Engineer: The target is a chemotaxis phosphatase CheX-like domain-containing protein from Pseudomonadota.

Target sequence: MANLNEDELKVFVEAVRHYFQHQTGKQAEIRASYLADIGMPRYDYTGLITLSGKFRGCVYFSAPRLMVRELLIQLQEPDTREDNLLDAVGEVANTIAGNARRHFGNALDISVPVTIRGESEAIRSSVRARPFAILLRWQRHEAVVVVDIDSAN

Starting minibinder: PTVTIRLSSGGIVILYYDDADDLPDPDGALVRFFKSLTPEEQREVLEVVKEEAPDSDDLQKLYDYLLRYAQ

Predicted starting complex, target first:
Amino acid sequence: MANLNEDELKVFVEAVRHYFQHQTGKQAEIRASYLADIGMPRYDYTGLITLSGKFRGCVYFSAPRLMVRELLIQLQEPDTREDNLLDAVGEVANTIAGNARRHFGNALDISVPVTIRGESEAIRSSVRARPFAILLRWQRHEAVVVVDIDSAN
Amino acid sequence: PTVTIRLSSGGIVILYYDDADDLPDPDGALVRFFKSLTPEEQREVLEVVKEEAPDSDDLQKLYDYLLRYAQ
């Protein structure tokens, strides 16, 4: 079992920057990223992707309702109903994981996203190792991307 | 630019100070993360930020800010 190294973790940071810049034209500000045994920040809406193949684990994106609503508006989706907010966070997580997958090649298989409003045991039970949290700010909202991935041997 | 802190507990913290226009929110995720560290881990973060601060006004501001939440 081996955690991703610093350079591999930075691939996910760049995947986050790439997502917001290319999808919305508005850059996300990364405030910090960390790898520690400490509880993960969560917000109102979470999209979670399970990873398998050469690496195993999960990636999730969690954001407050107002941020997800603004994201939909920037993507020219005028219908900001609850189901669309959930779909949006799933798509963010999926795209970030997909952007990161380009760096790792075929070593990384990506699941269908799971979308969650509020607290969920699914998030807690999906994290197995020391998480790498990427704290970001976009359009004055704070959000997080959490990467919890180990080498599968 | 970034500053990387390798915690004695085995964790890694990477702070991104050129990407920030403002200090972190008092109830924001960075402050919550910092408060969740042990006193020793907090000291380790602060020591590295202070060592790098002479080269960056942004890091000096971040140091002074985080120090308020230590312990």
């Amino acid at each position: 079992m081996a955690n991703l190294n610093e350079d591999e973790l930075k691939v996910f940071v760049e995947a986050v920057r790439h997502y917001f810049q290319h999808q919305t034209g508005k850059q996300a500000e990364i405030r910090a990223s960390y790898l520690a045994d400490i509880g993960m920040p969560r917000y109102d809406y979470t999209g979670l992707i399970t990873l398998s193949g050469k690496f195993r684990g999960c990636v999730y994106f969690s954001a407050p309702r107002l941020m997800v609503r603004e994201l939909l508006i920037q993507l020219q989706e005028p219908d900001t109903r609850e189901d669309n907010l959930l779909d949006a966070v799933g798509e963010v997580a999926n795209t970030i994981a997909g952007n990161a997958r380009r760096h790792f090649g075929n070593a990384l298989d990506i699941s269908v996203p799971v979308t969650i409003r509020g607290e969920s045991e699914a998030i807690r039970s999906s994290v197995r190792a020391r998480p790498f949290a990427i704290l970001l700010r976009w359009q004055r909202h704070e959000a997080v991307v959490v990467v919890d991935i180990d080498s599968a041997n | 630019p970034t500053v990387t802190i390798r915690l004695s507990s085995g964790g890694i913290v990477i702070l991104y100070y050129d990407d920030a226009d403002d200090l972190p929110d008092p109830d924001g995720a960075l402050v919550r993360f910092f408060k969740s560290l042990t006193p020793e881990e907090q000291r380790e973060v602060l020591e590295v930020v202070k060592e790098e601060a002479p080269d960056s006004d942004d890091l000096q501001k971040l140091y002074d800010y985080l120090l308020r939440y230590a312990q």

Analyst: All structures and binding changes here are computed predictions, unconfirmed by measurement.

Engineer: Binder R6, on the first strand, forms a salt bridge with target E6, and F33, on the first helix, rests against target Y34. How does R6L+F33E bind compared with the parent sequence?

Analyst: More weakly, by prediction, and with no reliable pose. Leucine cannot keep the salt bridge and glutamate is a poor substitute for an aromatic ring, so either mutation could be responsible.

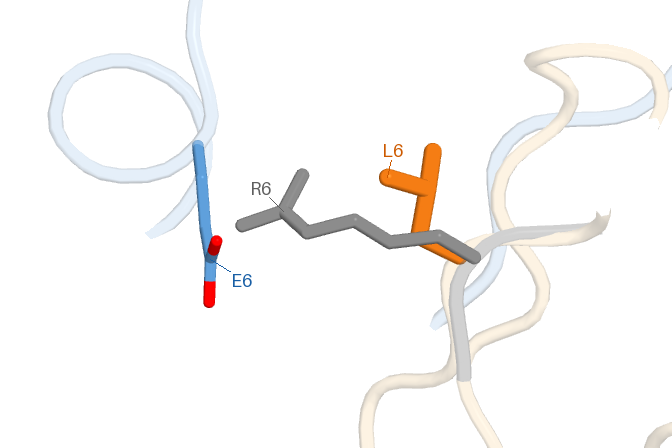
R6L overlaid on the parent's pose near target E6, with the old side chain gray, the new one orange and target residues blue. Dashes in these pictures mark polar contacts in a single prediction; the text counts only contacts that most of the models share.

Engineer: Binder L15, on the second strand, grazes target R31 and A32. Does L15D strengthen, weaken or preserve binding?

Analyst: Weakens it, by this estimate. The mutant cannot be placed with confidence, but aspartate suits strands poorly and may unsettle the one that pairs with the target.

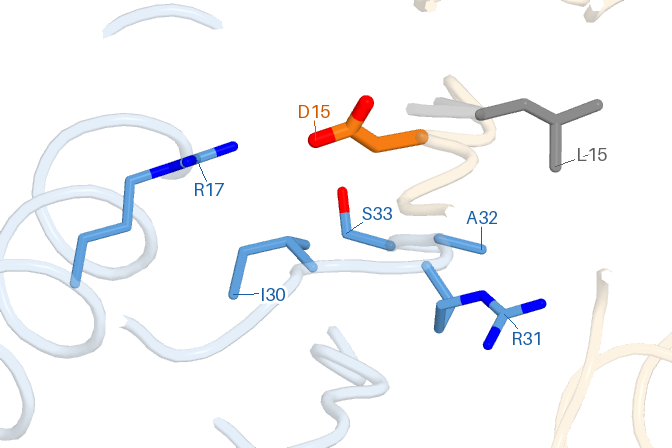
L15D overlaid on the parent's pose near target R31, A32 and S33.

Engineer: Binder I12 and I14 pair with the backbone of target L35 and S33, and I14 also contacts target E6 and F132. Binder L15 skims target R31 and A32, while A29 meets target L135 and E142. Does I12M+I14R+L15Y+A29H favour binding?

Analyst: It is predicted to disfavour binding, leaving no dependable pose. Arginine may fit badly beside target F132, though its effect is not isolated.

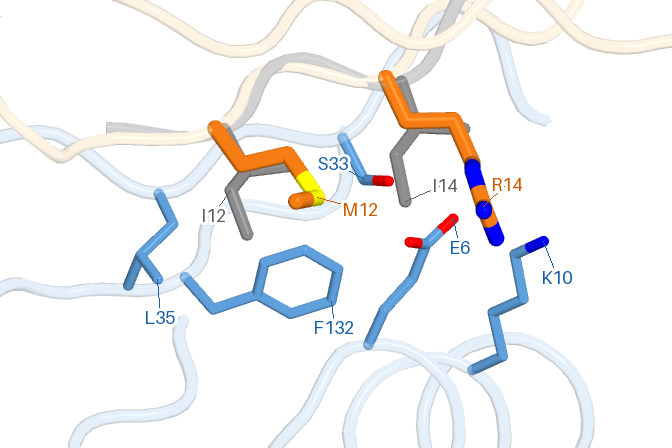
I14R and I12M overlaid on the parent's pose near target E6, L35 and F132.

Engineer: Binder L37 sits in a loop without lasting target contact. How does L37H compare?

Analyst: It is expected to bind more weakly. Its placement is uncertain, and the contacts do not explain the loss.

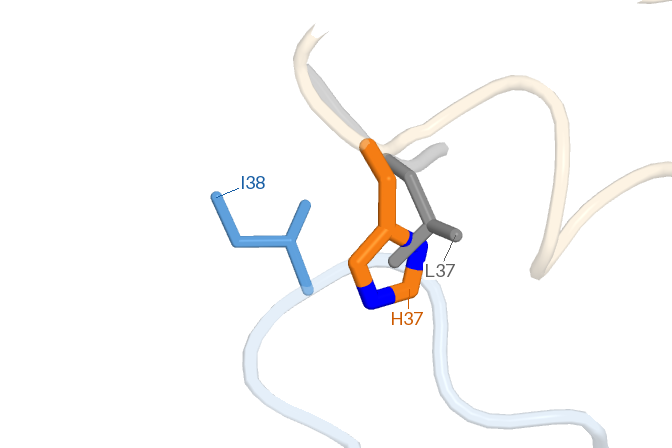
L37H near target I38.

Engineer: In the binder's loops, T2 grazes target K10, D18 has no steady partner, and G28 brushes target E142. Binder I12 pairs with target L35. What is your estimate for T2P+I12K+D18E+G28S?

Analyst: It greatly strengthens predicted binding and becomes the parent sequence. K12 keeps the backbone bond and reaches target F132, while P2, E18 and S28 make little or no contact. Binder A29 gains target P41, and I14 loses target E6. Lysine's long chain may supply useful packing, but the credit cannot be divided.

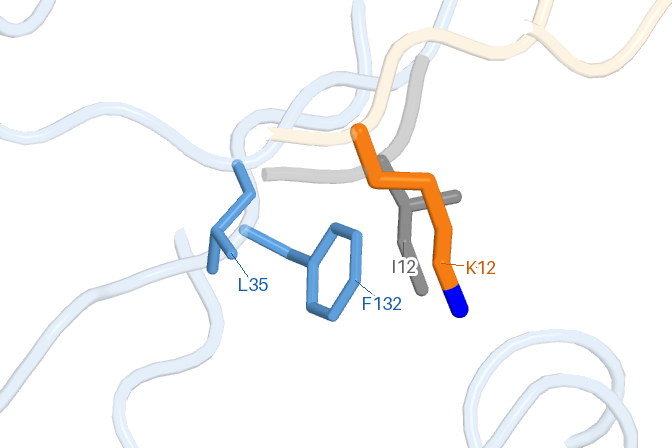
I12K with target L35 and F132.

Engineer: Binder I14 retains its backbone bond to target S33. Does I14F favour or disfavour binding?

Analyst: It favours binding in the model and is carried forward. F14 keeps that bond and nestles against target E6, L9 and F132, suggesting that the ring fills this largely nonpolar patch better. Binder K12 shifts its packing from target F132 to L35, G10 bonds to target R130, and F33 reaches target I38.

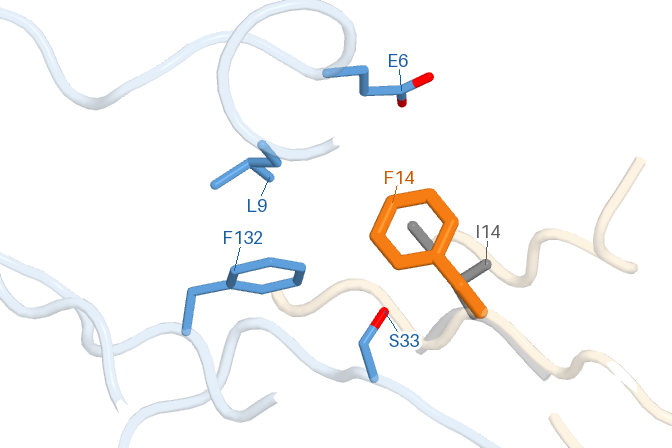
I14F with target E6, L9, S33 and F132.

Engineer: Binder G10 has that backbone bond to target R130, and L15 lightly touches target R31 and A32. How does G10S+L15I bind?

Analyst: Much more weakly than the parent sequence, by prediction, with no trustworthy pose. The strand may need glycine's flexibility or leucine's shape.

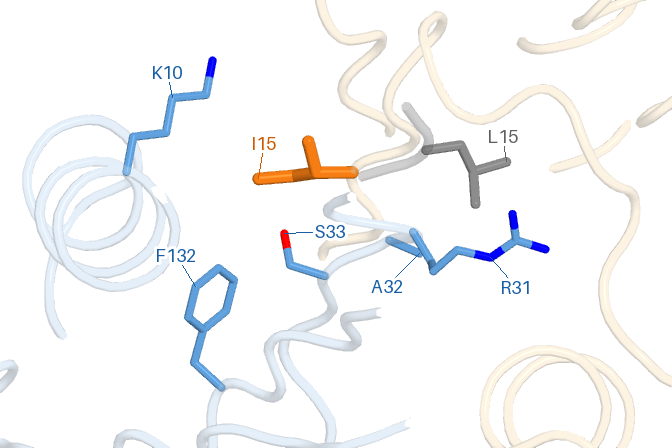
L15I near target R31, A32 and S33.

Engineer: Binder V13 brushes target S33 and Y34, A20 brushes target R31, and R32 brushes target Y43. Binder F33 lies against target Y34 and I38. Your estimate for V13R+A20K+R32K+F33R?

Analyst: It sharply weakens computed binding, and no clear pose emerges. Putting a charge where the ring meets a hydrophobic surface is one plausible cause.

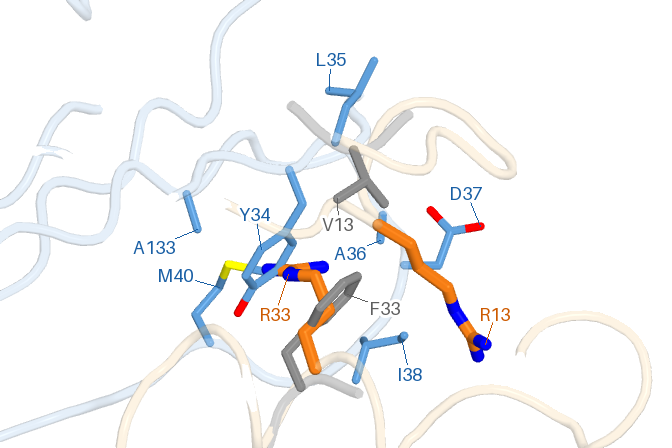
F33R and V13R overlaid on the parent's pose near target Y34 and I38.

Engineer: Binder Y16 lies along target I30, R31 and A32, pairing with R31's backbone and hydrogen-bonding to target S33. Binder Y17 leans on target R31, while binder V13 and S28 make only glancing contacts. Does V13Q+Y16F+Y17W+S28Y favour binding?

Analyst: It strongly disfavours predicted binding, with the pose unresolved. Losing Y16's hydroxyl may matter, as may the added bulk elsewhere.

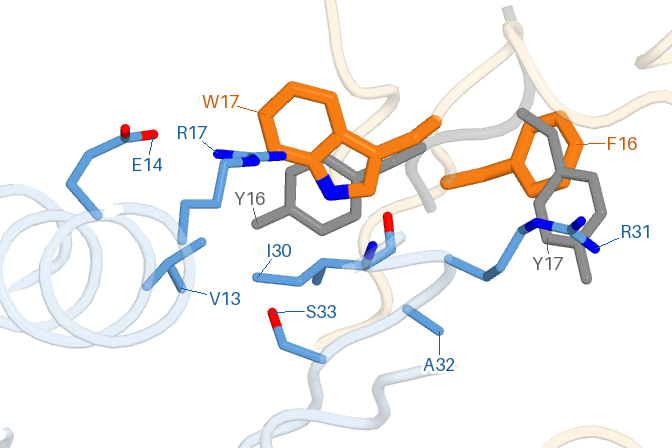
Y16F and Y17W overlaid on the parent's pose near target I30, R31 and S33.

Engineer: Binder A29 sits against target P41 and L135, with a backbone bond to target E142. How does A29I compare?

Analyst: It is predicted to bind far more weakly. Isoleucine adds contacts with target Y43 and V144, yet binder K12 loses its packing against target L35, Y16 its bond to target S33, and D22 its salt bridge to target R31. The larger side chain probably nudges the binder out of position.

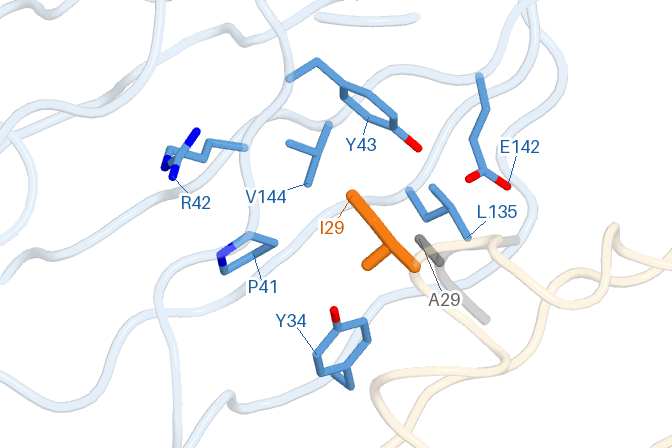
A29I with target P41, Y43, L135 and V144.

Engineer: Binder L15 skims target R31 and A32, and L37 now grazes target I38. Does L15F+L37F strengthen, weaken or preserve binding?

Analyst: Weakens it greatly, by this estimate. There is no reliable pose, and such light contacts do not explain the drop.

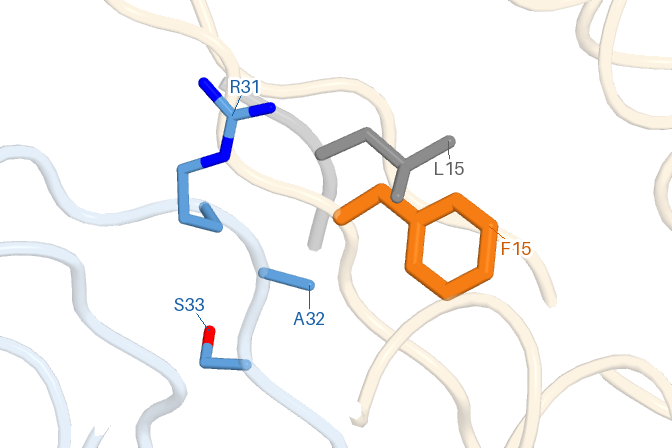
L15F near target R31, A32 and S33.

Engineer: Binder Y16 lies along target I30 to S33, A29 meets target P41, L135 and E142, F33 covers target Y34 and I38, and S36 brushes that I38. Does Y16F+A29R+F33L+S36G favour binding?

Analyst: It heavily disfavours modelled binding, with no convincing pose. The lost hydroxyl, crowding at binder position 29, the missing ring at 33 and a helix-loosening glycine could each contribute.

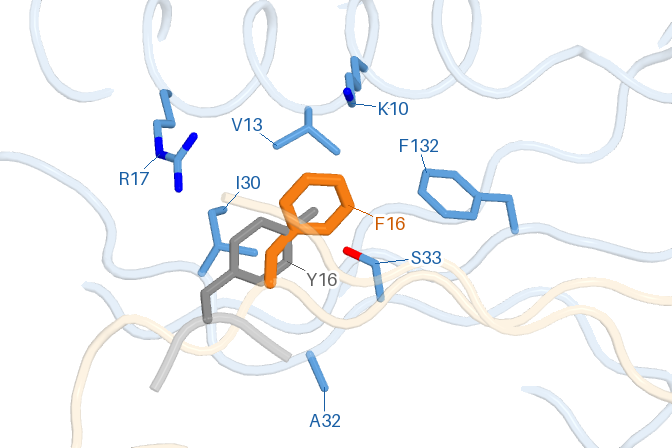
Y16F near target V13, I30, A32 and S33.

Engineer: Binder Y17 rests on target R31, and S36 just reaches target I38. How does Y17R+S36A bind?

Analyst: More tightly, by prediction, so it becomes the parent sequence. Binder R17 has no steady partner and A36 still only grazes target I38, but binder E18 gains a salt bridge to target R17. The loop may settle differently, or alanine may stabilise the helix.

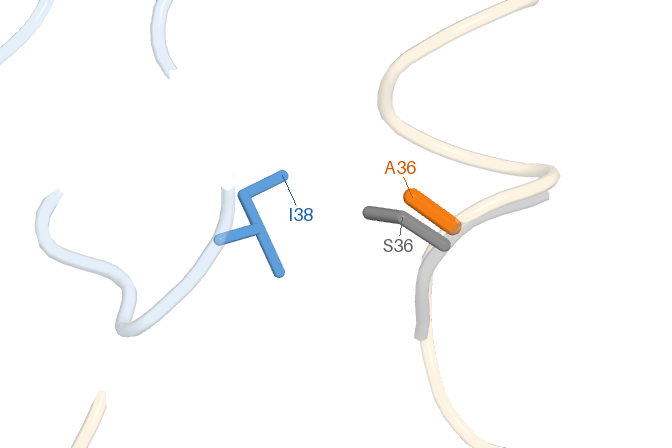
S36A near target I38.

Engineer: Binder K12 now bridges to target E6 while pairing with target L35, and Y16 also reaches target V13. Binder L30 skims target A32 and L135, and F33 covers target Y34 and I38. Your estimate for K12R+Y16G+L30Y+F33Y?

Analyst: It greatly weakens expected binding and leaves the placement uncertain. Glycine removes Y16's broadly engaged side chain, a likely cause, though not an isolated one.

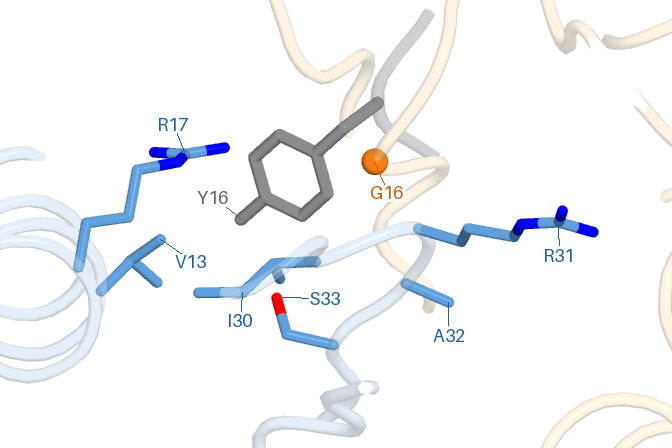
Y16G overlaid on the parent's pose near target V13, I30, R31 and S33.

Engineer: Binder F14 contacts target E6, L9 and F132, and F33 contacts target Y34 and I38. Binder L30 grazes target A32 and L135, and R32 grazes target P41 and Y43. Does F14Y+L30M+R32L+F33W favour binding?

Analyst: It strongly disfavours binding in the prediction. Y14 keeps the old contacts and M30 settles against target L135, but L32 has no lasting contact and W33 loses target I38. Despite some new packing elsewhere, binder K12's salt bridge to target E6 and S9's backbone bond to target R130 disappear. The larger rings may disturb the fit.

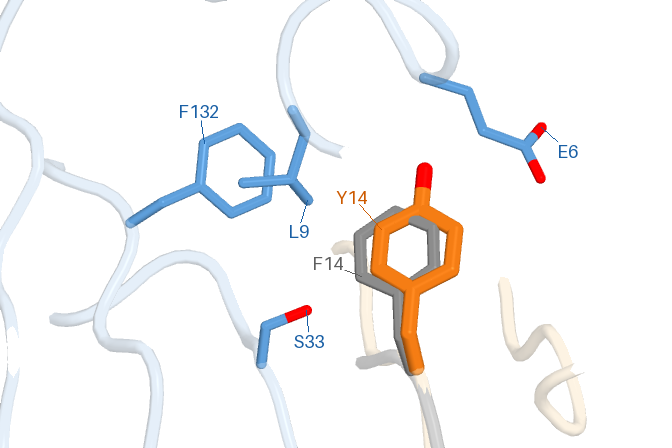
F14Y with target E6, L9, S33 and F132.

Engineer: In the current parent sequence, binder A29 touches target L135 and bonds to target E142. How does A29I bind here?

Analyst: Far more weakly, as computed. Isoleucine adds packing against target P41, Y43 and E142, but binder S9 and D22 lose backbone bonds to target R130 and R31, and binder E18 approaches the like-charged target E29. Again, local bulk seems to cost bonds elsewhere.

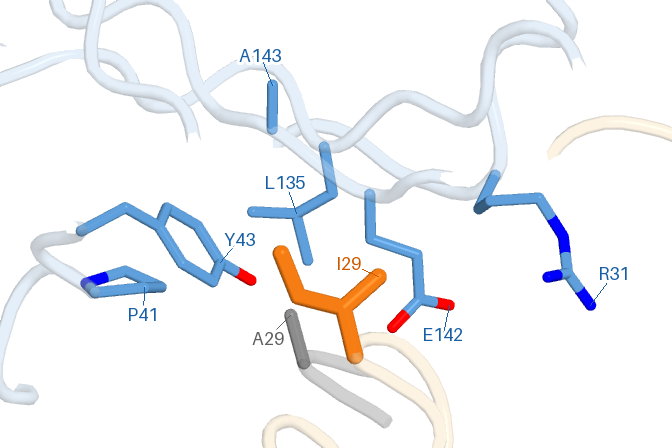
A29I with target P41, Y43, L135 and E142.

Engineer: Which design is best overall?

Analyst: The one carrying T2P+I12K+I14F+Y17R+D18E+G28S+S36A, predicted to bind far better than the start, with a confidently modelled interface.

Final sequence: PPVTIRLSSGGKVFLYREDADDLPDPDSALVRFFKALTPEEQREVLEVVKEEAPDSDDLQKLYDYLLRYAQ

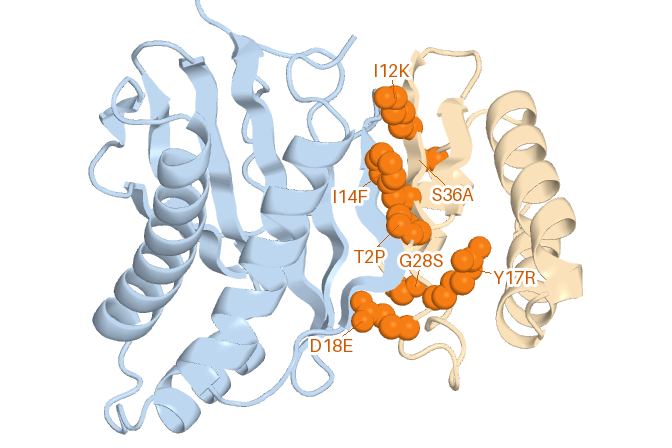
The final complex, with the target pale blue, the binder pale orange and side chains that differ from the start as orange spheres.

Engineer: What does this target want from a binder?

Analyst: The predictions favour a strand whose positions 12, 14 and 16 pair with the backbone of target L35, S33 and R31. Phenylalanine at 14, against target L9 and F132, is the only gain isolated to one mutation. Lysine at 12 reaches target E6, and tyrosine at 16 offers both a broad ring and a hydroxyl, though support for these comes from combined mutations.

On the helix, they favour small alanine at 29 beside target L135 and, less certainly, phenylalanine at 33 against target Y34 and I38. Salt bridges surround this core: binder R6 to target E6, E18 to target R17, and D22 to target R31 and R137.

They argue against bulk at binder position 29, aspartate at 15 and histidine at 37. Lightly engaged residues are not necessarily free to change, and extra packing is a poor trade when hydrogen bonds and salt bridges are lost elsewhere.